Biochemist: The target is a plasmid stabilization protein from Alphaproteobacteria: MADIIVSQQAEDDFERLWRTIALDNDDAADRLLRAINVKIERLRIFPEIGRARDDLRPGARGLVHGSYLILYEYDAARDVVTIVTVVEGMRDLDRLF

The starting antibody Fv, numbered sequentially along each chain, is: VH: QVQLQESGPGLVKPSETLSLTCTVSGFSVSGNDLHWVRQAPGKGLEWLGVINYNGRTNYNTPFTSRLTISVDTSKNQFSLKLSSVTAADTAVYYCARRLSRALLHWGQGTLVTVSS VL: EIVLTQSPDFQSVTPKEKVTITCRASQSVSERLHWYQQKPDQSPKLLIKHADMLDSGIPSRFSGSGSGTDFTLTINSLEAEDAATYYCQQSKSLPSTFGQGTKLEIK

Folding the sequences together gives this model.
């Protein structure tokens, strides 16, 4: 099974996402993070299931949850998935360019 | 690289004020929830309090009259002051940063001994 | 204040065995319960957040489960480096609280 590493950028993205929603509804914020985590955990067994997103970042793959894109990279030699960032919609994609 | 590091006197006399500073790098003290946790020798973890992203503080019940947590944004530090200390306040003190509801980033801890 | 009670306080374990540690809350914490590992002379290290979410870089032999008042931490195939003290922590209510700890040692 692949190891999952969450980058500091992605940790900060998760916190920003959580805090924005939690201002109105803590439970909804928790449910969103849980749902995203379920998709991330599938990468332990299926690290290449995400759609190739070289258009956003060379070597990246993406998982989609609702309006959120989870951008990750897979190092097959080490069997390691790195979660690079979590972005919402087209506005947040500016951070990648 | 995110880092937190506690600093302050290792020895404090009874009845005086214990004062510690946590210096952080890799993130700003403003906009973050910042916690203090302590551990008496041979004992478990005890949550002391938090200063949240908007500056509001919450302290554990036994400490509400003695504890102050504050932020210095210009130095990227936050601090703890615990007044009227006794030997029961001897502990390793940790600063920590919350992400996704959990305490993800911890300082290395600093031992403070309360002794005359 | 929400009291967290861990069980057992101490367990001597053999490598490769499955280990289960429990944490019981005095009232519901929903899923806002977290697990930490602490080795001697080290800071606590987050293992599991939000009941069952493994933190970055944590091996998949660790797992968490539970909601409400009853939570478990499981190590499916114990390794020698897992000898440590484990704490649960709730973040549902202020003041936040920790369990009393569970120490695992290698036989």
């Amino acid at each position: 099974m692949a190891d999952i590493i969450v980058s500091q950028q992605a940790e900060d993205d998760f916190e920003r996402l959580w805090r924005t929603i939690a201002l109105d509804n803590d439970d909804a914020a928790d449910r969103l993070l849980r749902a995203i985590n379920v998709k991330i955990e599938r990468l332990r067994i299926f690290p290449e299931i995400g759609r190739a997103r070289d258009d956003l970042r060379p070597g990246a793959r993406g998982l989609v949850h609702g309006s959120y894109l989870i951008l990750y990279e897979y190092d097959a030699a080490r069997d390691v998935v790195t979660i690079v960032t979590v972005v919402e919609g087209m506005r947040d994609l500016d951070r990648l360019f | 690289q995110v880092q937190l590091q506690e600093s302050g006197p290792g020895l404090v006399k009874p009845s005086e004020t214990l004062s510690l500073t946590c210096t952080v790098s890799g993130f700003s003290v403003s906009g973050n929830d910042l916690h203090w946790v302590r551990q008496a020798p041979g004992k478990g973890l005890e949550w002391l309090g938090v200063i949240n992203y908007n500056g509001r503080t919450n302290y554990n019940t036994p400490f509400t009259s003695r504890l102050t947590i504050s932020v210095d944004t210009s130095k990227n530090q936050f601090s703890l002051k615990l007044s009227s200390v006794t030997a029961a306040d001897t502990a390793v003190y940790y600063c920590a940063r919350r992400l996704s509801r959990a305490l993800l980033h911890w300082g290395q801890g600093t031992l403070v001994t309360v002794s005359s | 204040e929400i009291v967290l009670t861990q069980s057992p306080d101490f367990q001597s374990v053999t490598p490769k065995e499955k280990v289960t540690i429990t944490c019981r809350a005095s009232q519901s914490v929903s899923e806002r319960l977290h697990w930490y590992q602490q080795k001697p002379d080290q800071s606590p290290k987050l293992l599991i957040k939000h009941a069952d979410m493994l933190d970055s870089g944590i091996p998949s032999r660790f797992s968490g489960s539970g909601s409400g008042t009853d939570f478990t931490l499981t190590i499916n195939s114990l390794e020698a480096e897992d000898a440590a003290t484990y704490y649960c922590q709730q973040s549902k209510s202020l003041p936040s609280t920790f369990g009393q700890g569970t120490k695992l040692e290698i036989k």

Structural biologist: All the structures and binding effects we discuss are predicted rather than measured.

Biochemist: The first round swaps D to N at position 33 of VH, where the aspartate forms a salt bridge with target R19. What happens?

Structural biologist: The modelled interaction gets much weaker. Asparagine only grazes target E15 and R19, although the VH G31 backbone gains a hydrogen bond to R19. The negative charge may matter here because positive VH R98 also sits near R19.

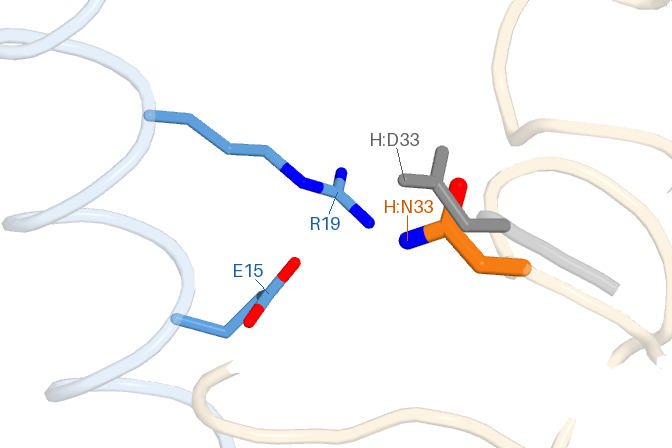
VH D to N at position 33 beside target E15 and R19, with the old side chain gray, the new one orange and target residues blue. Each close-up shows one of several predicted models, with close polar atoms joined by dashes; the text counts only contacts that most of the models share.

Biochemist: Next come S to L at VH position 100 and E to I at VL position 31. The serine's backbone hydrogen-bonds to target E15, and the glutamate pairs with target R34.

Structural biologist: The calculation strongly disfavors the pair. Leucine keeps the backbone bond and nestles against target F14, W18 and L33, while isoleucine meets target D30 and R34. Losing the salt bridge may outweigh that packing, but either swap could be responsible.

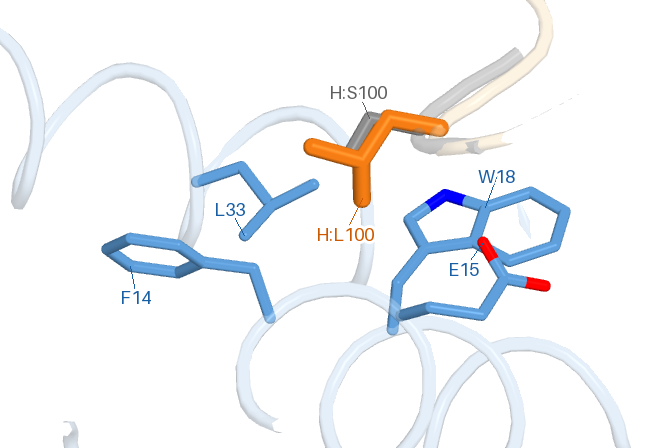
VH S to L at position 100, with target F14, E15, W18 and L33.

Biochemist: VL M53 lies against target R34 and N37. What about M to T there?

Structural biologist: That is expected to reduce affinity sharply. Threonine touches and hydrogen-bonds to N37, and contacts appear elsewhere, but it no longer reaches R34. A short, branched side chain probably covers this stretch of helix poorly.

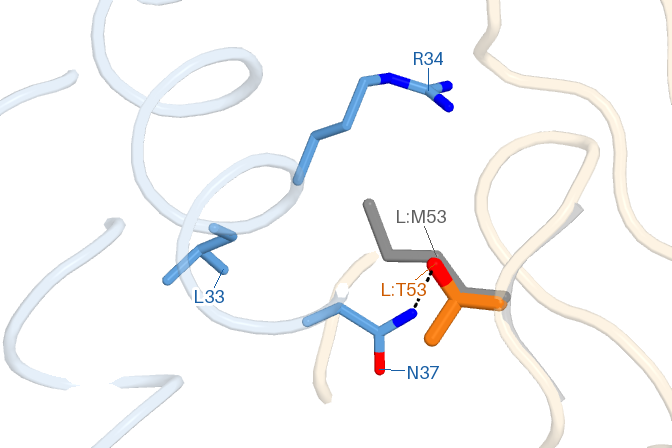
VL M to T at position 53, with target L33, R34 and N37.

Biochemist: Now VL takes H to K at position 50 and S to L at position 56. The histidine touches target D30 and makes a backbone hydrogen bond to R34; the serine rests on target V6 and bonds to its backbone.

Structural biologist: Together they are predicted to be very harmful. The antibody cannot be placed reliably, so there are no new contacts to explain why.

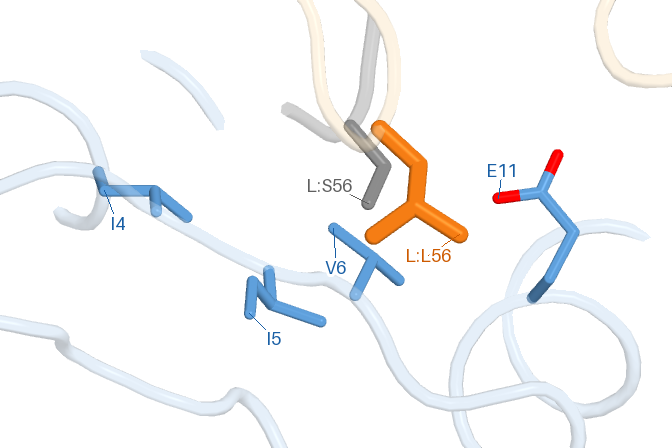
VL S to L at position 56, with target I4, I5, V6 and E11.

Biochemist: In VH, what about G to F at position 31, which skims target R19, plus L to P at position 99, which leans on target E15?

Structural biologist: Predicted binding is far weaker. Phenylalanine still hardly reaches R19, and proline gives up most of the E15 contact. Proline might also distort CDR-H3, though its effect isn't isolated.

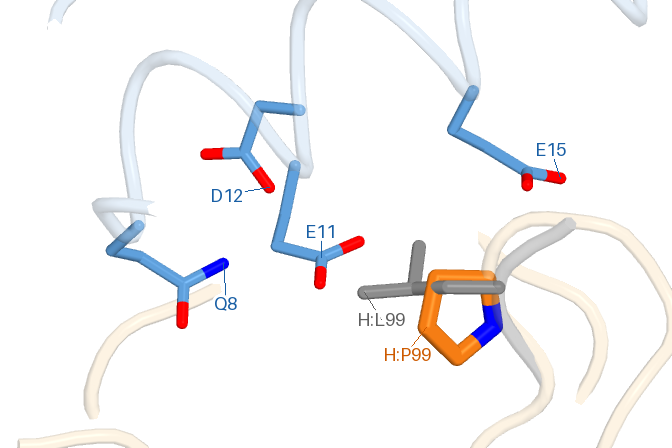
VH L to P at position 99, with target Q8, E11, D12 and E15.

Biochemist: VH Y53 sits against target R19. How does Y to N fare?

Structural biologist: It is predicted to be harmless, but brings no gain and isn't kept. Asparagine still contacts R19, suggesting the ring is dispensable.

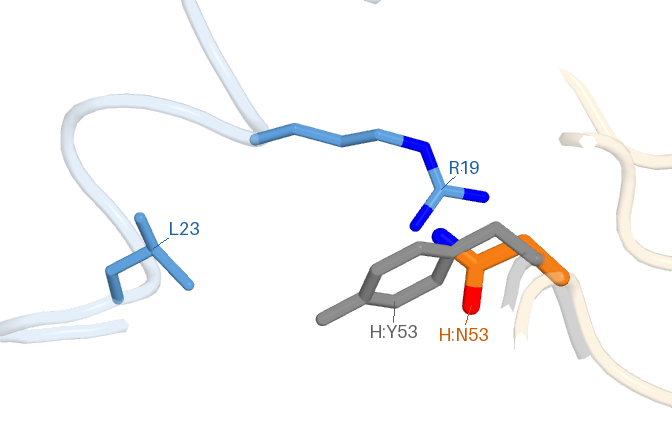
VH Y to N at position 53, with target R19 and L23.

Biochemist: And L to Y at VH position 104, where leucine contacts target E11?

Structural biologist: It is heavily disfavored by the calculation. No trustworthy binding arrangement emerges; perhaps tyrosine is too bulky for this part of CDR-H3.

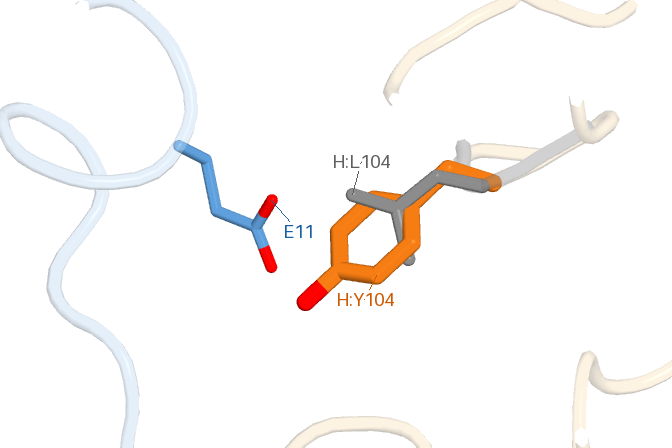
VH L to Y at position 104, with target E11.

Biochemist: VL L54 just brushes target E41 and R44. What does L to Q do?

Structural biologist: The modelled interaction weakens greatly. Glutamine gains a hydrogen bond to R44, so the contacts don't explain the loss.

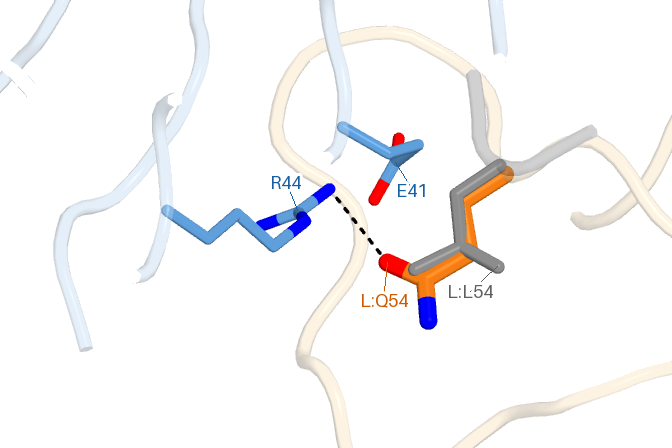
VL L to Q at position 54, with target E41 and R44.

Biochemist: Still on the starting design, we have R to F at VH position 101. The arginine lies on target W18 and forms salt bridges with D26 and D30.

Structural biologist: This is expected to enhance affinity and becomes the working design. Phenylalanine settles against target D30 and L33. The arginine's bridges disappear, as does one between VL R32 and target D27, so nonpolar contact may be worth more here than those charge pairs.

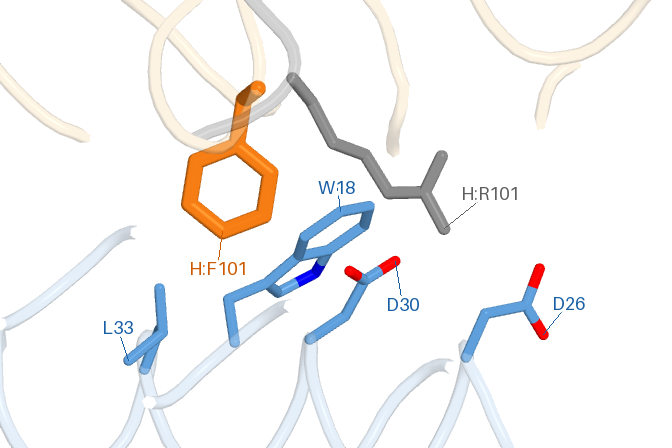
VH R to F at position 101, with target W18, D26, D30 and L33.

Biochemist: Then VH takes R to E at position 98 and F to K at position 101. The arginine pairs with target E15 but lies near R19, and the phenylalanine touches target D30 and L33.

Structural biologist: The modelled interaction gets stronger, and both swaps enter the working design. Glutamate has no steady target contact, while lysine rests on target W18. VH S100 gains W18 contact and another hydrogen bond to E15, and the VH G26 backbone bonds to target Q8. Less repulsion near R19 could contribute, but neither swap can take sole credit.

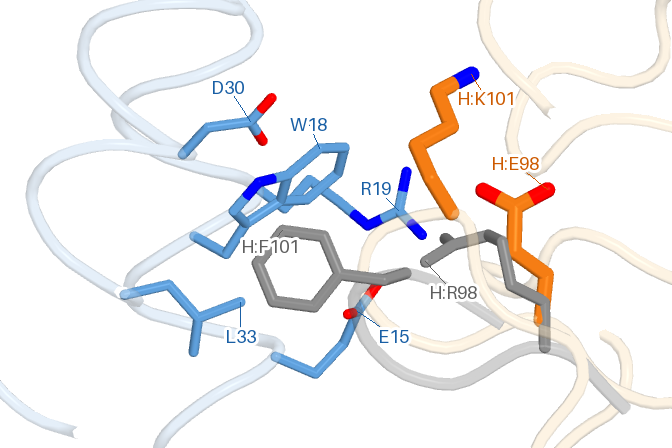
VH R to E at position 98 and F to K at position 101, with target E15, W18, R19, D30 and L33.

Biochemist: With those contacts to target Q8, E15 and W18 in place, what about G to E at VH position 26 and S to D at VH position 100?

Structural biologist: A large drop in affinity is expected, and the complex has no dependable geometry. Aspartate near target E15 could be repelled, though that is conjecture.

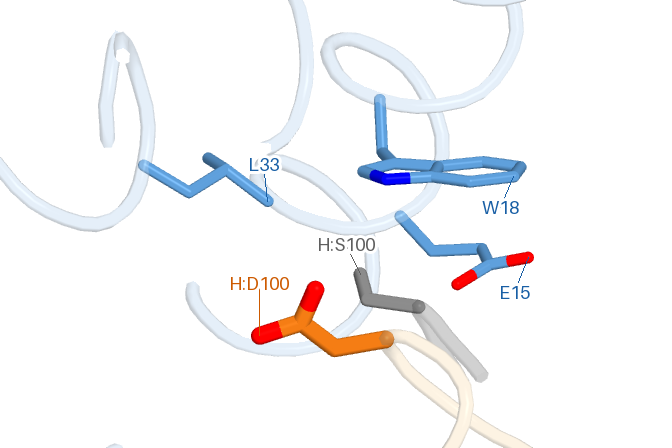
VH S to D at position 100, with target E15, W18 and L33.

Biochemist: VH L104 still contacts target E11. How about L to V?

Structural biologist: The calculation favors it, so valine joins the working design. It scarcely touches E11, but VH L99 now reaches that residue. The smaller side chain may let the loop settle closer.

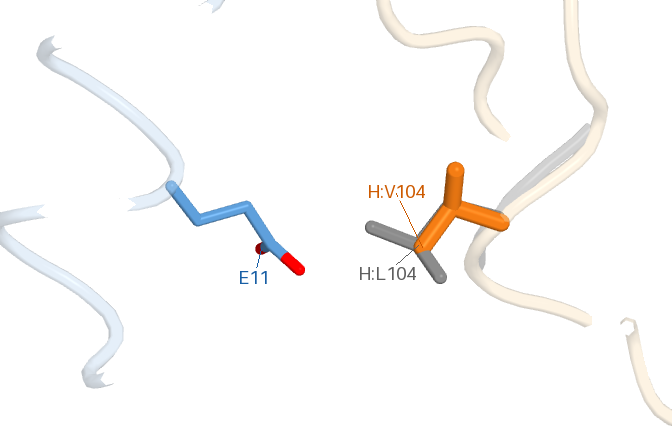
VH L to V at position 104, with target E11.

Biochemist: Next is E to Q at VH position 98, which only grazes target E15.

Structural biologist: Predicted affinity is about the same, and glutamate stays. Glutamine is similarly peripheral, so a negative charge seems unnecessary here.

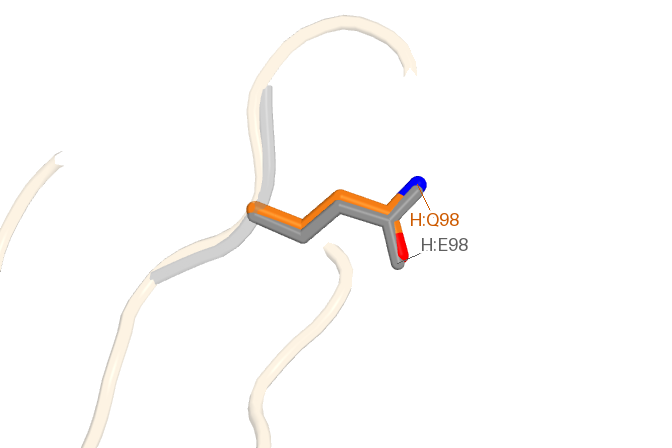
VH E to Q at position 98, with no target residue close enough to draw.

Biochemist: VL M53 now spans target L33, R34 and N37. What does M to Q do?

Structural biologist: The modelled interaction holds steady, and methionine remains. Glutamine keeps only the N37 contact, VL E31 trades its R34 salt bridge for packing, and VL S60 leaves target R44. Glutamine's longer, methionine-like shape may suit this position better than threonine's, though the contacts don't show why.

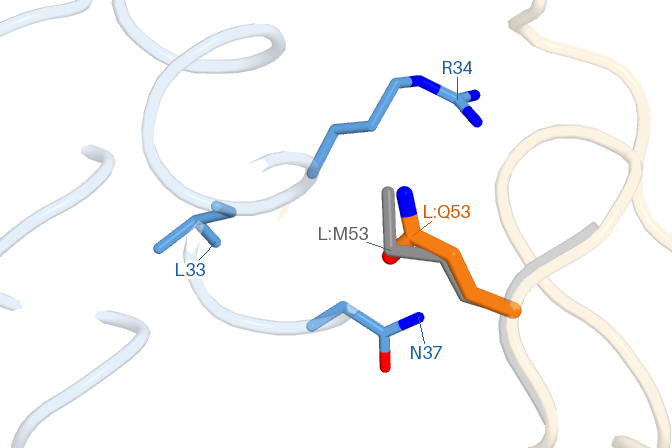
VL M to Q at position 53, with target L33, R34 and N37.

Biochemist: And D to N at VL position 52, a salt-bridge partner of target R34?

Structural biologist: That is predicted to be harmless, though it isn't carried forward. Asparagine hydrogen-bonds to R34, which apparently suffices.

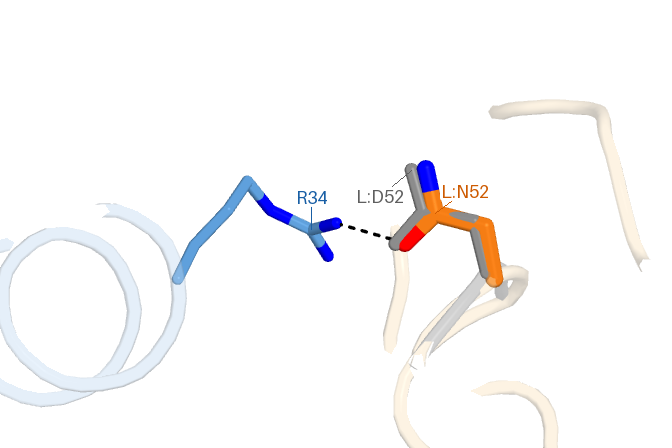
VL D to N at position 52, with target R34.

Biochemist: VH D33 pairs with target R19 and now also lies near negative E15. What about D to S?

Structural biologist: Expected affinity hardly moves, so aspartate stays. Serine makes no lasting contact, while the VH G31 backbone bonds to R19. Compared with the first round, the charge may matter less with VH R98 gone, but the replacement differs too.

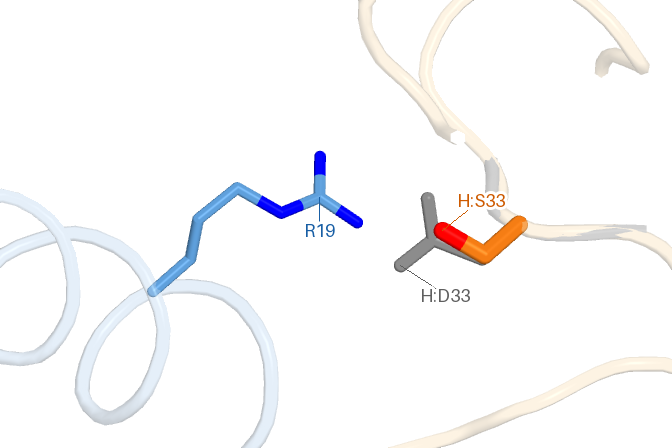
VH D to S at position 33, with target R19.

Biochemist: How does L to N fare at VL position 54, on the fringe of target E41 and R44?

Structural biologist: The calculation is indifferent, and leucine is retained. Asparagine stays on that fringe; the VL I58 backbone gains a hydrogen bond to R44, while VL E31 loses its bridge to target R34. Those changes may cancel.

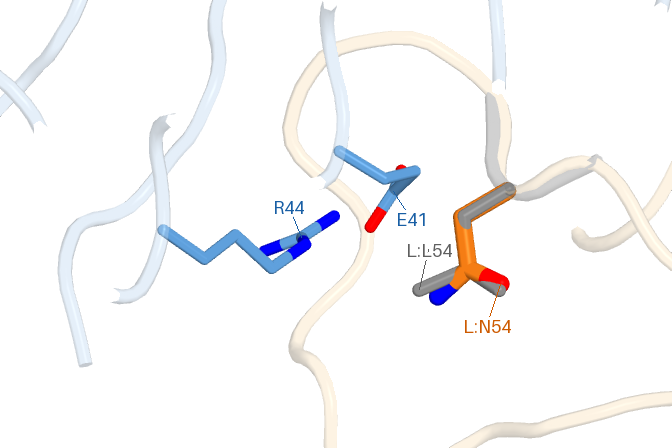
VL L to N at position 54, with target E41 and R44.

Biochemist: What about D to F at VH position 33 with M to T at VL position 53? The aspartate bridges to target R19, and the methionine covers target L33, R34 and N37.

Structural biologist: The combination is predicted to be harmful and is dropped. Phenylalanine lies against R19, which VH Y53 stops touching. Threonine contacts only N37, and VL E31 exchanges its R34 bridge for packing. Threonine's earlier result makes it a suspect, but this round doesn't separate the swaps.

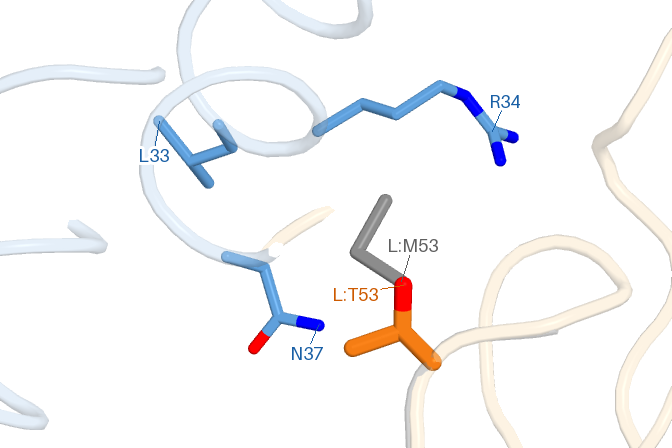
VL M to T at position 53, with target L33, R34 and N37.

Biochemist: Which design comes out best overall?

Structural biologist: The one carrying three VH swaps: R to E at position 98, R to K at position 101 and L to V at position 104. Its modelled interaction is far stronger than the starting design's, and the interface is confidently predicted.

Its sequence is: VH: QVQLQESGPGLVKPSETLSLTCTVSGFSVSGNDLHWVRQAPGKGLEWLGVINYNGRTNYNTPFTSRLTISVDTSKNQFSLKLSSVTAADTAVYYCARELSKALVHWGQGTLVTVSS VL: EIVLTQSPDFQSVTPKEKVTITCRASQSVSERLHWYQQKPDQSPKLLIKHADMLDSGIPSRFSGSGSGTDFTLTINSLEAEDAATYYCQQSKSLPSTFGQGTKLEIK

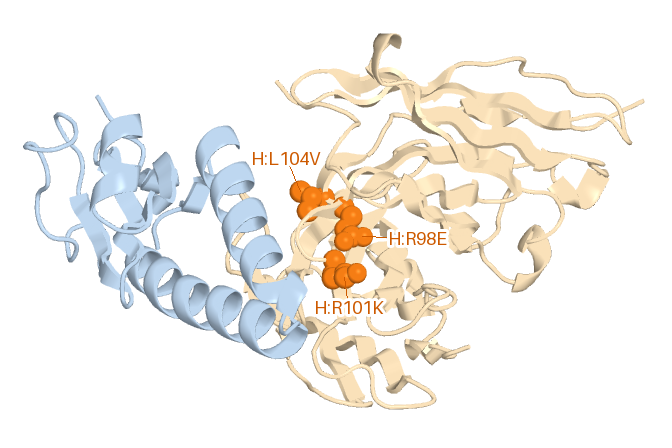
The whole final complex, with the target pale blue, the binder pale orange and side chains that differ from the start as orange spheres.

Biochemist: So what does this target want from a binder?

Structural biologist: The predictions favor a CDR-H3 fitted along the target's helices, with VH R97 pairing with D12, VH L99 against E11 and E15, small polar VH S100 bonding to E15, and VH K101 on W18. Alongside that lysine, they accept glutamate or glutamine at VH 98 and prefer compact valine at VH 104. Near target R19, serine can replace VH D33 in the best design.

In VL, they favor acidic or polar partners for target R34 at positions 31 and 52, and a long, flexible side chain at 53. VL S56 and G57 hold the backbone of the target's strand at V6 and I4.

They disfavor tyrosine at VH 104, threonine at VL 53, glutamine at VL 54 and, in the starting design, asparagine at VH 33. Proline at VH 99, leucine or aspartate at VH 100, and the swaps at VL 31, 50 and 56 also look risky, though each appears only in a pair.